# Side-chain swaps in a minibinder against a bacterial AraC effector-binding domain-containing protein

Target sequence: MQAMHIVHQDQAIHVFGIELRTSNDEAMQTIPPHWQRFSQEAVPANIPGKISDDVYAVYTHFDHAGSNNQGVYSLILGAQVHPHTPLPGGLARAVIPASRRAVFPVEKGRFDLVGEKWQEIWRRNELPKTFIVEYERYTAQGDIDIFIGLDKEAARA

Starting binder: MSKEDAEQLLAMQSLLGSMIQADRWYKELERKGKLTPKLEKKYKAFLKEFDKFLKEFDKFLKRISQ

Co-folded model of the target and the binder:
């Protein structure tokens, strides 16, 4: 199945990783080197308290959190950790709050199509996006999913 | 394949995906005639890094397949 679907994330997800401060205007010049650093430093090997080997790319700390994705934000590349794991020096923490989320699957193993999926997501202006935390999850089995935080569904007028 | 190799493979595949996206973005600007001299300089630097990565990735793949 390649269609968007809705899930309820019942608990917060905690991610430790390396942080980049960037913006959409700079993303194509800044994000590839950040992934390069992630790979070259073997970041997952240095994360304590990991729940899984899944890789998380977390977009958070937006300048206009709650409203839009304009301005500066953080990209944190890392792994999910147990909630009370102490944060080691040199890493940053992202907290993905419990919420409703729209999930956009990418065809298994198609890392090259993640960018096109983001373009589809940006065209979905009818979705009540929170712009608090958005993230990508990559599994060892090659599954790729993009998770977009949603407000509570508005009451129909 | 070891756990460490699997983690590294996933990281390198994710990097490859991000580099492919950036390359497509530069090519689209070029096709539209919007690749400014400043962006052209950045694209040339990016292509050097992309080539280095592809060589490193090929070496990694050969190593883990032995």
């Amino acid at each position: 199945m390649q269609a968007m679907h809705i899930v309820h994330q019942d608990q917060a997800i905690h991610v430790f990783g390396i942080e980049l401060r960037t913006s959409n205007d700079e993303a194509m010049q800044t994000i590839p080197p950040h992934w390069q650093r992630f790979s070259q430093e073997a970041v997952p090997a240095n994360i304590p308290g990991k729940i899984s080997d899944d890789v998380y790319a977390v977009y958070t700390h937006f300048d206009h959190a709650g409203s839009n994705n304009q301005g500066v934000y953080s990209l944190i590349l890392g792994a999910q950790v147990h909630p009370h794991t102490p944060l080691p020096g040199g890493l940053a923490r992202a907290v993905i709050p419990a919420s409703r989320r729209a999930v956009f699957p990418v065809e298994k193993g198609r890392f090259d199509l993640v960018g096109e999926k983001w373009q589809e997501i940006w065209r979905r202006n009818e979705l009540p996006k929170t712009f608090i935390v958005e993230y990508e999850r990559y599994t060892a089995q090659g599954d790729i999913d993009i998770f977009i935080g949603l407000d509570k569904e508005a009451a129909r007028a | 394949m070891s756990k460490e190799d699997a983690e590294q493979l996933l990281a390198m595949q994710s990097l490859l995906g991000s580099m492919i996206q950036a390359d497509r973005w530069y090519k689209e600007l070029e096709r539209k005639g919007k690749l400014t001299p400043k962006l052209e300089k950045k694209y040339k630097a990016f292509l050097k890094e992309f080539d280095k990565f592809l060589k490193e990735f090929d070496k990694f793949l050969k190593r883990i397949s032995q």

All structures and effects described here were computed, and none was measured in an experiment.

## Trp25Asn

Trp25Asn, in the binder's first helix, was computed to be strongly favorable. The smaller, polar asparagine still lay against target Met28, as the tryptophan had. Binder Tyr26 and Leu29 now reached that methionine too, while binder Gln21 let go of it. The gain may therefore have come from the way the neighboring residues settled. This variant became the running best.

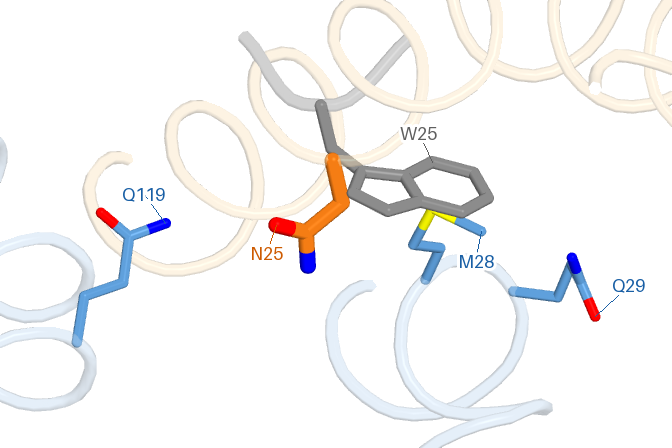
Trp25Asn near target Met28, Gln29 and Gln119, with the old side chain in gray, the new one in orange and target residues in blue. The close-ups each come from a single predicted structure, whose polar contacts are dashed; the text counts only contacts that most of the models share.

## Gln13Met + Asn25Trp

Predicted affinity decreased sharply with Gln13Met + Asn25Trp. Binder Gln13 had rested against target Phe111, and Asn25 against Met28, but the variant could not be placed reliably on the target. Restoring tryptophan undid the previous gain, so the methionine's share of the loss was unclear.

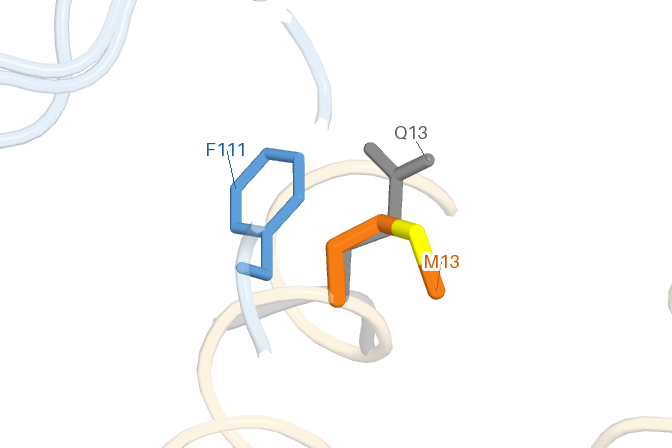
Gln13Met beside target Phe111, with the variant laid onto the earlier design's pose.

## Gln8Tyr

Gln8Tyr was predicted to be highly deleterious. Early in the binder's first helix, Gln8 had hydrogen-bonded to target Ser39, and with tyrosine no dependable binding arrangement emerged. A rigid ring probably could not put its hydroxyl where the flexible glutamine had put its amide.

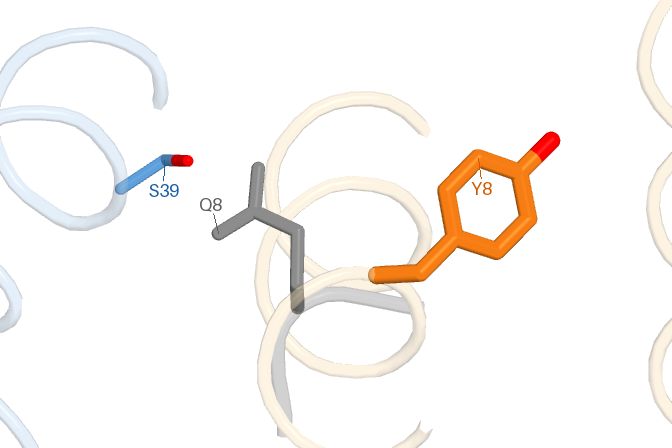
Gln8Tyr next to target Ser39.

## Leu15Ser

With Leu15Ser, predicted affinity fell steeply. Binder Leu15 had nestled against Pro32, Trp35 and Gln36 on a target helix, whereas the serine variant's position was uncertain. Serine is short and polar, so it likely left the nonpolar proline and tryptophan rings poorly covered.

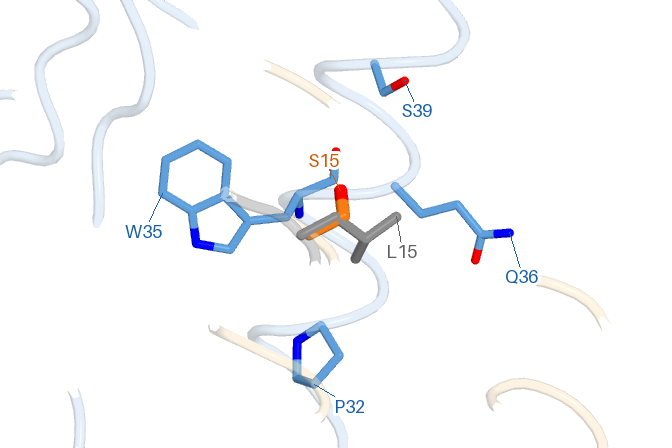
Leu15Ser near target Pro32, Trp35, Gln36 and Ser39, with the variant laid onto the earlier design's pose.

## Gln13Thr + Lys42Tyr

The pair Gln13Thr + Lys42Tyr was computed to be very unfavorable. Binder Gln13 had contacted target Phe111, and Lys42, in the second helix, had leaned on target Gln29. The variant gave no trustworthy complex. Threonine shortened one side chain and tyrosine replaced a flexible, charged one with a ring, and either could have been responsible.

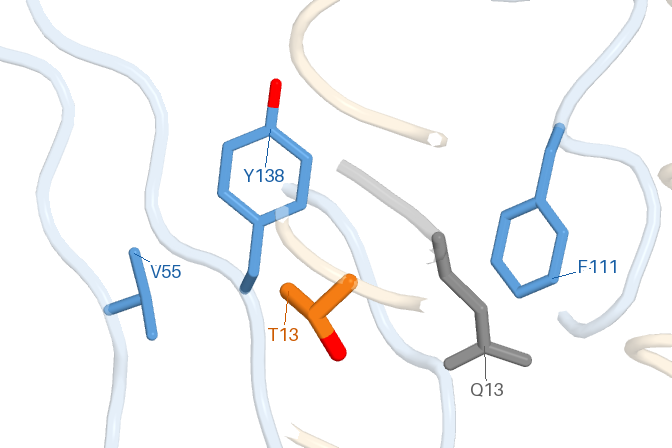
Gln13Thr near target Val55, Phe111 and Tyr138.

## Glu49Ile

Glu49Ile brought a large decrease in predicted affinity. Both residues only grazed target Gln36 from the binder's second helix, and binder Gln21 even gained a hydrogen bond to the backbone of target Gly115. These contacts did not explain the loss, although glutamate can hydrogen-bond to Gln36, as it had in the starting design, and isoleucine's side chain cannot.

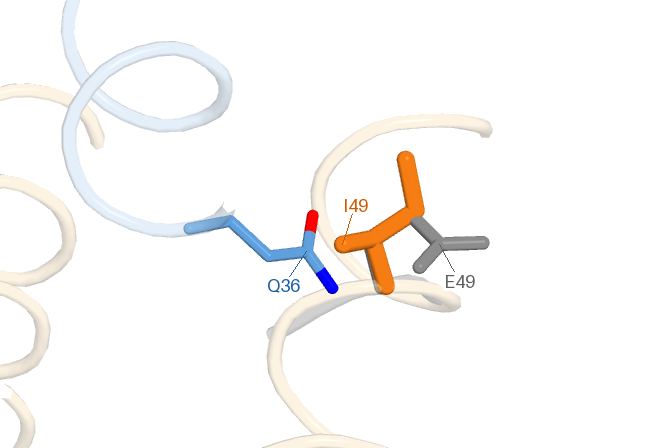
Glu49Ile beside target Gln36.

## Leu15Arg

Leu15Arg was predicted to be severely deleterious. The binder shifted to a different pose, and arginine made no lasting contact in place of leucine's with target Pro32, Trp35 and Gln36. Together with the serine result, this suggested that the patch needed a nonpolar side chain and that length alone would not do.

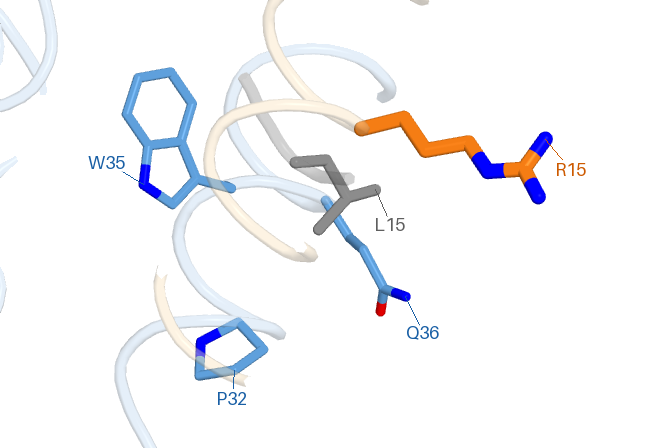
Leu15Arg near target Pro32, Trp35 and Gln36.

## Tyr26Phe

Predicted affinity dropped substantially with Tyr26Phe. Either ring on the binder's first helix sat against target Met28, so the contacts offered no clear cause. The swap removed only a hydroxyl. That group had been able to hydrogen-bond to target Gln29 in the starting design, hinting that it mattered here.

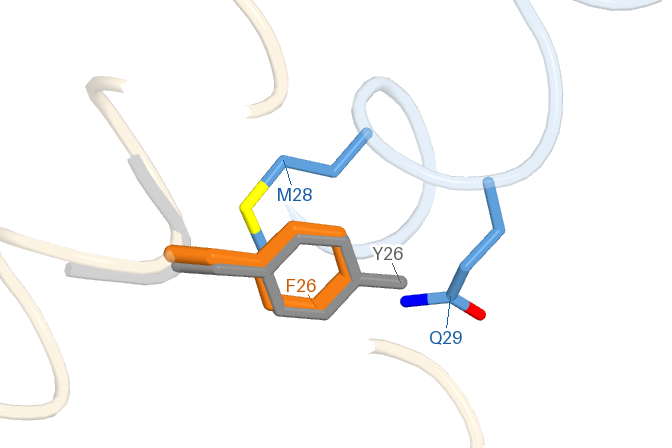
Tyr26Phe beside target Met28 and Gln29.

## Leu10Met

Leu10Met was computed to be strongly unfavorable. Binder Leu10 had fitted against target Phe111 and the strand residues Val55, Tyr138 and Thr139. Methionine kept the strand contacts but traded Phe111 for Ala140 in a target loop. Both side chains are hydrophobic, so shape probably mattered, with branched leucine filling the site better.

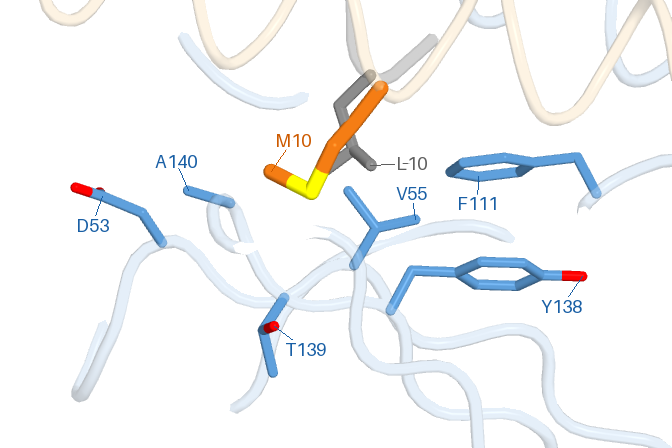
Leu10Met among target Val55, Phe111, Tyr138, Thr139 and Ala140.

## Gln13Tyr + Ser14Asp

Combining Gln13Tyr + Ser14Asp greatly decreased predicted affinity. Binder Gln13 had touched target Phe111, and Ser14 had touched Trp35, but the variant found no convincing placement. Burying aspartate's charge beside a tryptophan could be costly, and tyrosine might have crowded Phe111. The two effects could not be separated.

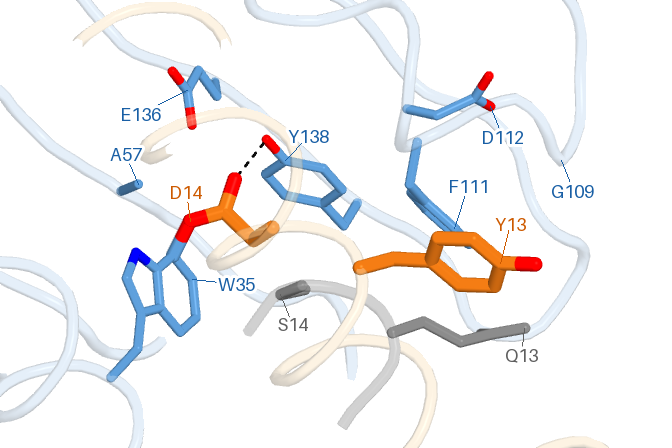
Gln13Tyr + Ser14Asp near target Trp35, Phe111, Asp112 and Tyr138.

## Ile20Leu

Ile20Leu was predicted to be deleterious, though less so than the preceding swaps. Both isomers lay against target Asp112 from the binder's first helix. Moving the branch point may have loosened the fit, but the contacts showed no difference.

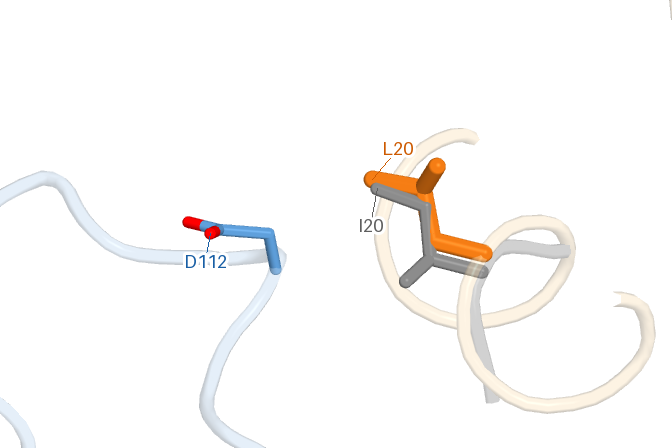
Ile20Leu beside target Asp112.

## Ser18Phe

For Ser18Phe, the computed effect was highly unfavorable. The small binder serine had sat against target Trp35, and the phenylalanine variant could not be positioned with confidence. There was probably too little room between the binder and target helices for a ring.

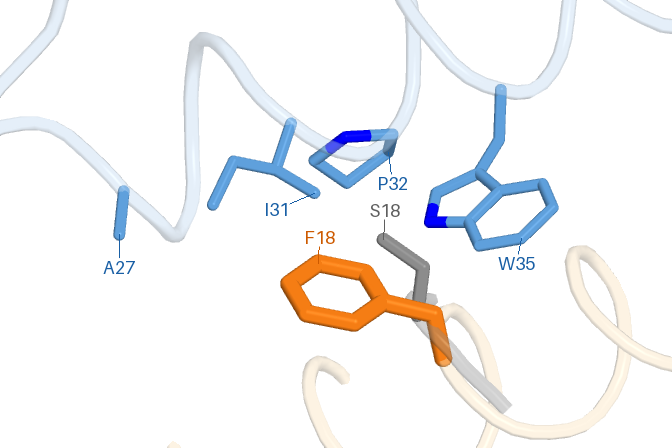
Ser18Phe near target Ile31, Pro32 and Trp35.

## Tyr26Thr

A large decrease in predicted affinity followed Tyr26Thr. The binder adopted another pose, in which threonine only brushed target Met28, where tyrosine had made firm contact. Since phenylalanine had also fared poorly, the position seemed to need both the ring's reach and the hydroxyl at its tip.

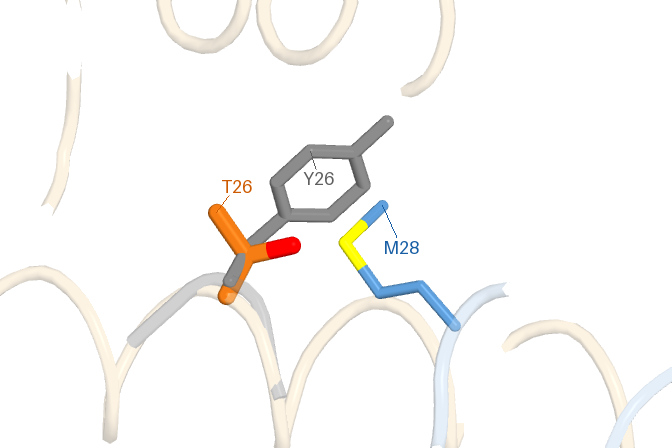
Tyr26Thr near target Met28, with the old binder laid onto the new pose.

## Ala22Met

Ala22Met was predicted to be strongly deleterious. Binder Ala22 had tucked its methyl group against target Met28, and the methionine variant yielded no reliable complex. As at position 18, a longer side chain may have held the helices apart.

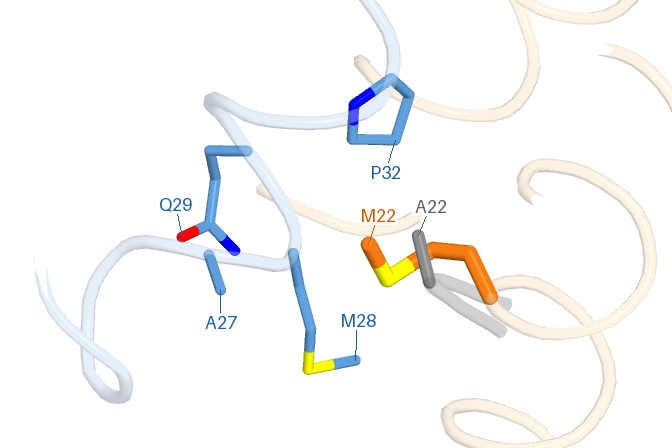
Ala22Met near target Met28, Gln29 and Pro32.

## Met12Tyr + Phe46Trp

Predicted affinity was far lower with Met12Tyr + Phe46Trp. Binder Met12, in the first helix, had only skimmed target Ser39, and Phe46, in the second, had only skimmed Pro32. The variant's placement was unresolved. Added bulk could have disturbed either the interface or the binder's own fold, and neither swap was tested alone.

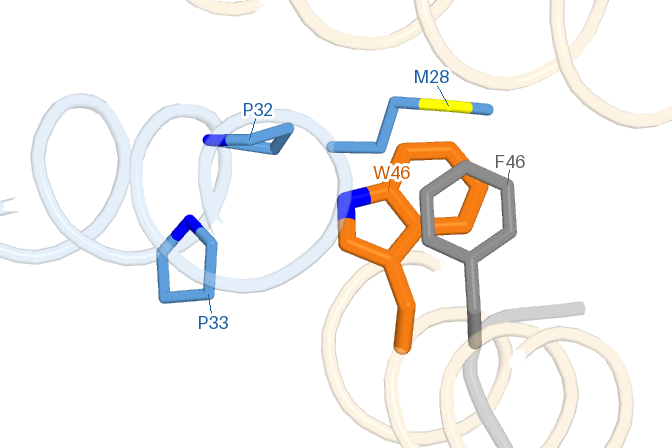
Phe46Trp near target Met28, Pro32 and Pro33.

## Gln21Ser

Gln21Ser was computed to be strongly favorable. Binder Gln21 had pressed against Gly115 in a target helix, whereas serine hardly reached it, and binder Tyr26 regained its hydrogen bond to target Gln29. A shorter side chain may have let the binder's first helix seat more comfortably. This variant, which retained Asn25, became the running best.

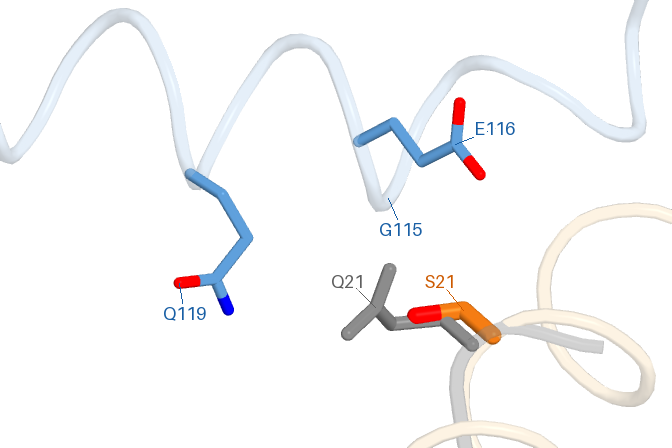
Gln21Ser near target Gly115, Glu116 and Gln119.

## Leu15Glu + Ser18Ile

Leu15Glu + Ser18Ile was predicted to be very deleterious. The pose changed, and glutamate formed no stable contact to replace those of binder Leu15 with target Trp35 and Gln36. Isoleucine touched target Pro32 as well as the Trp35 that serine had met. The earlier swaps at position 15 made glutamate a plausible cause, but extra bulk at 18 could also have contributed.

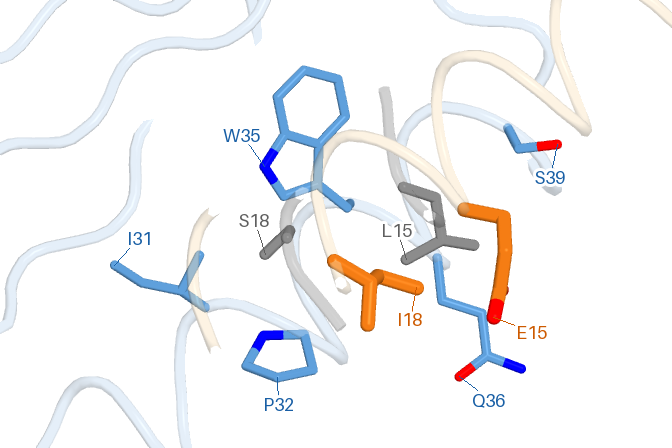
Leu15Glu + Ser18Ile near target Pro32, Trp35 and Gln36.

## Ser14Ile + Asn25Trp

Predicted affinity increased with Ser14Ile + Asn25Trp. Binder Ser14 had reached only target Trp35, while isoleucine also met Val55, Phe111 and Tyr138, a hydrophobic cluster suited to its branched hydrocarbon. Tryptophan at 25 contacted target Met28, as asparagine had, and added Gln29.

Meanwhile, binder Ser18 lost contact with target Trp35, binder Ala22 and Tyr26 lost target Met28, and binder Arg24 came near the like charge of target Arg110. Better filling of the cluster was a plausible source of the gain, but neither swap was isolated in this background. Both were carried forward into the running best.

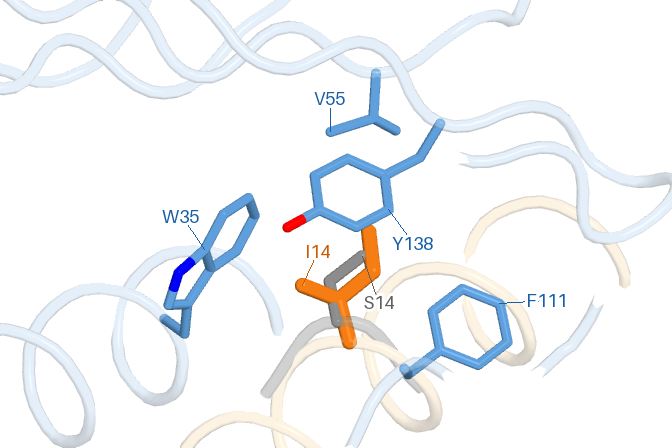
Ser14Ile among target Trp35, Val55, Phe111 and Tyr138.

## The resulting design

The last variant was the best overall: MSKEDAEQLLAMQILLGSMISADRWYKELERKGKLTPKLEKKYKAFLKEFDKFLKEFDKFLKRISQ

It differed from the start by Ser14Ile + Gln21Ser, since position 25 had returned to tryptophan. Its predicted affinity was much higher than the starting binder's, and its interface was modelled with confidence.

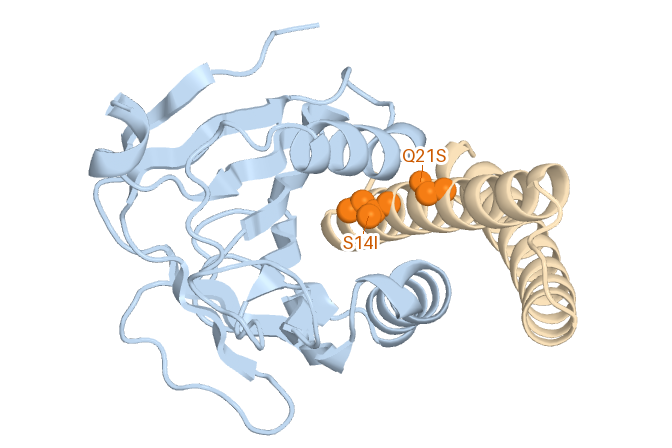
The final complex, with the target in pale blue, the binder in pale orange and the side chains that differ from the start as orange spheres.

## What this target wants from a binder

The predictions favored an interface carried by the binder's first helix, with branched hydrophobic residues at its center. Binder Leu10 and Ile14 shared target Val55, Phe111 and Tyr138, while Ile14 and Leu15 covered target Trp35. Ile14 was favored only as part of a pair. Small residues were preferred at binder positions 18, 21 and 22, and Ser21 ended up hydrogen-bonded to the backbone of target Asp112. Beside that aspartate, binder Ile20 did better than leucine.

Around this center, the models favored keeping binder Gln8 and Tyr26, which hydrogen-bonded to target Ser39 and Gln29, and Glu49 in the second helix. Salt bridges joined binder Lys3 to target Asp53, binder Glu7 to target Lys50, and binder Arg24 to target Asp112 and Glu116, though these binder residues were never varied. Position 25 depended on context, with asparagine favored in the starting background and tryptophan accepted alongside Ile14 and Ser21.

The predictions argued against polar or charged side chains at binder position 15, bulk at 18 or 22, and even the conservative-looking Leu10Met and Tyr26Phe. Every variant that replaced binder Gln13, next to target Phe111, also fared poorly, but each carried a second swap, so the case for keeping it was less direct.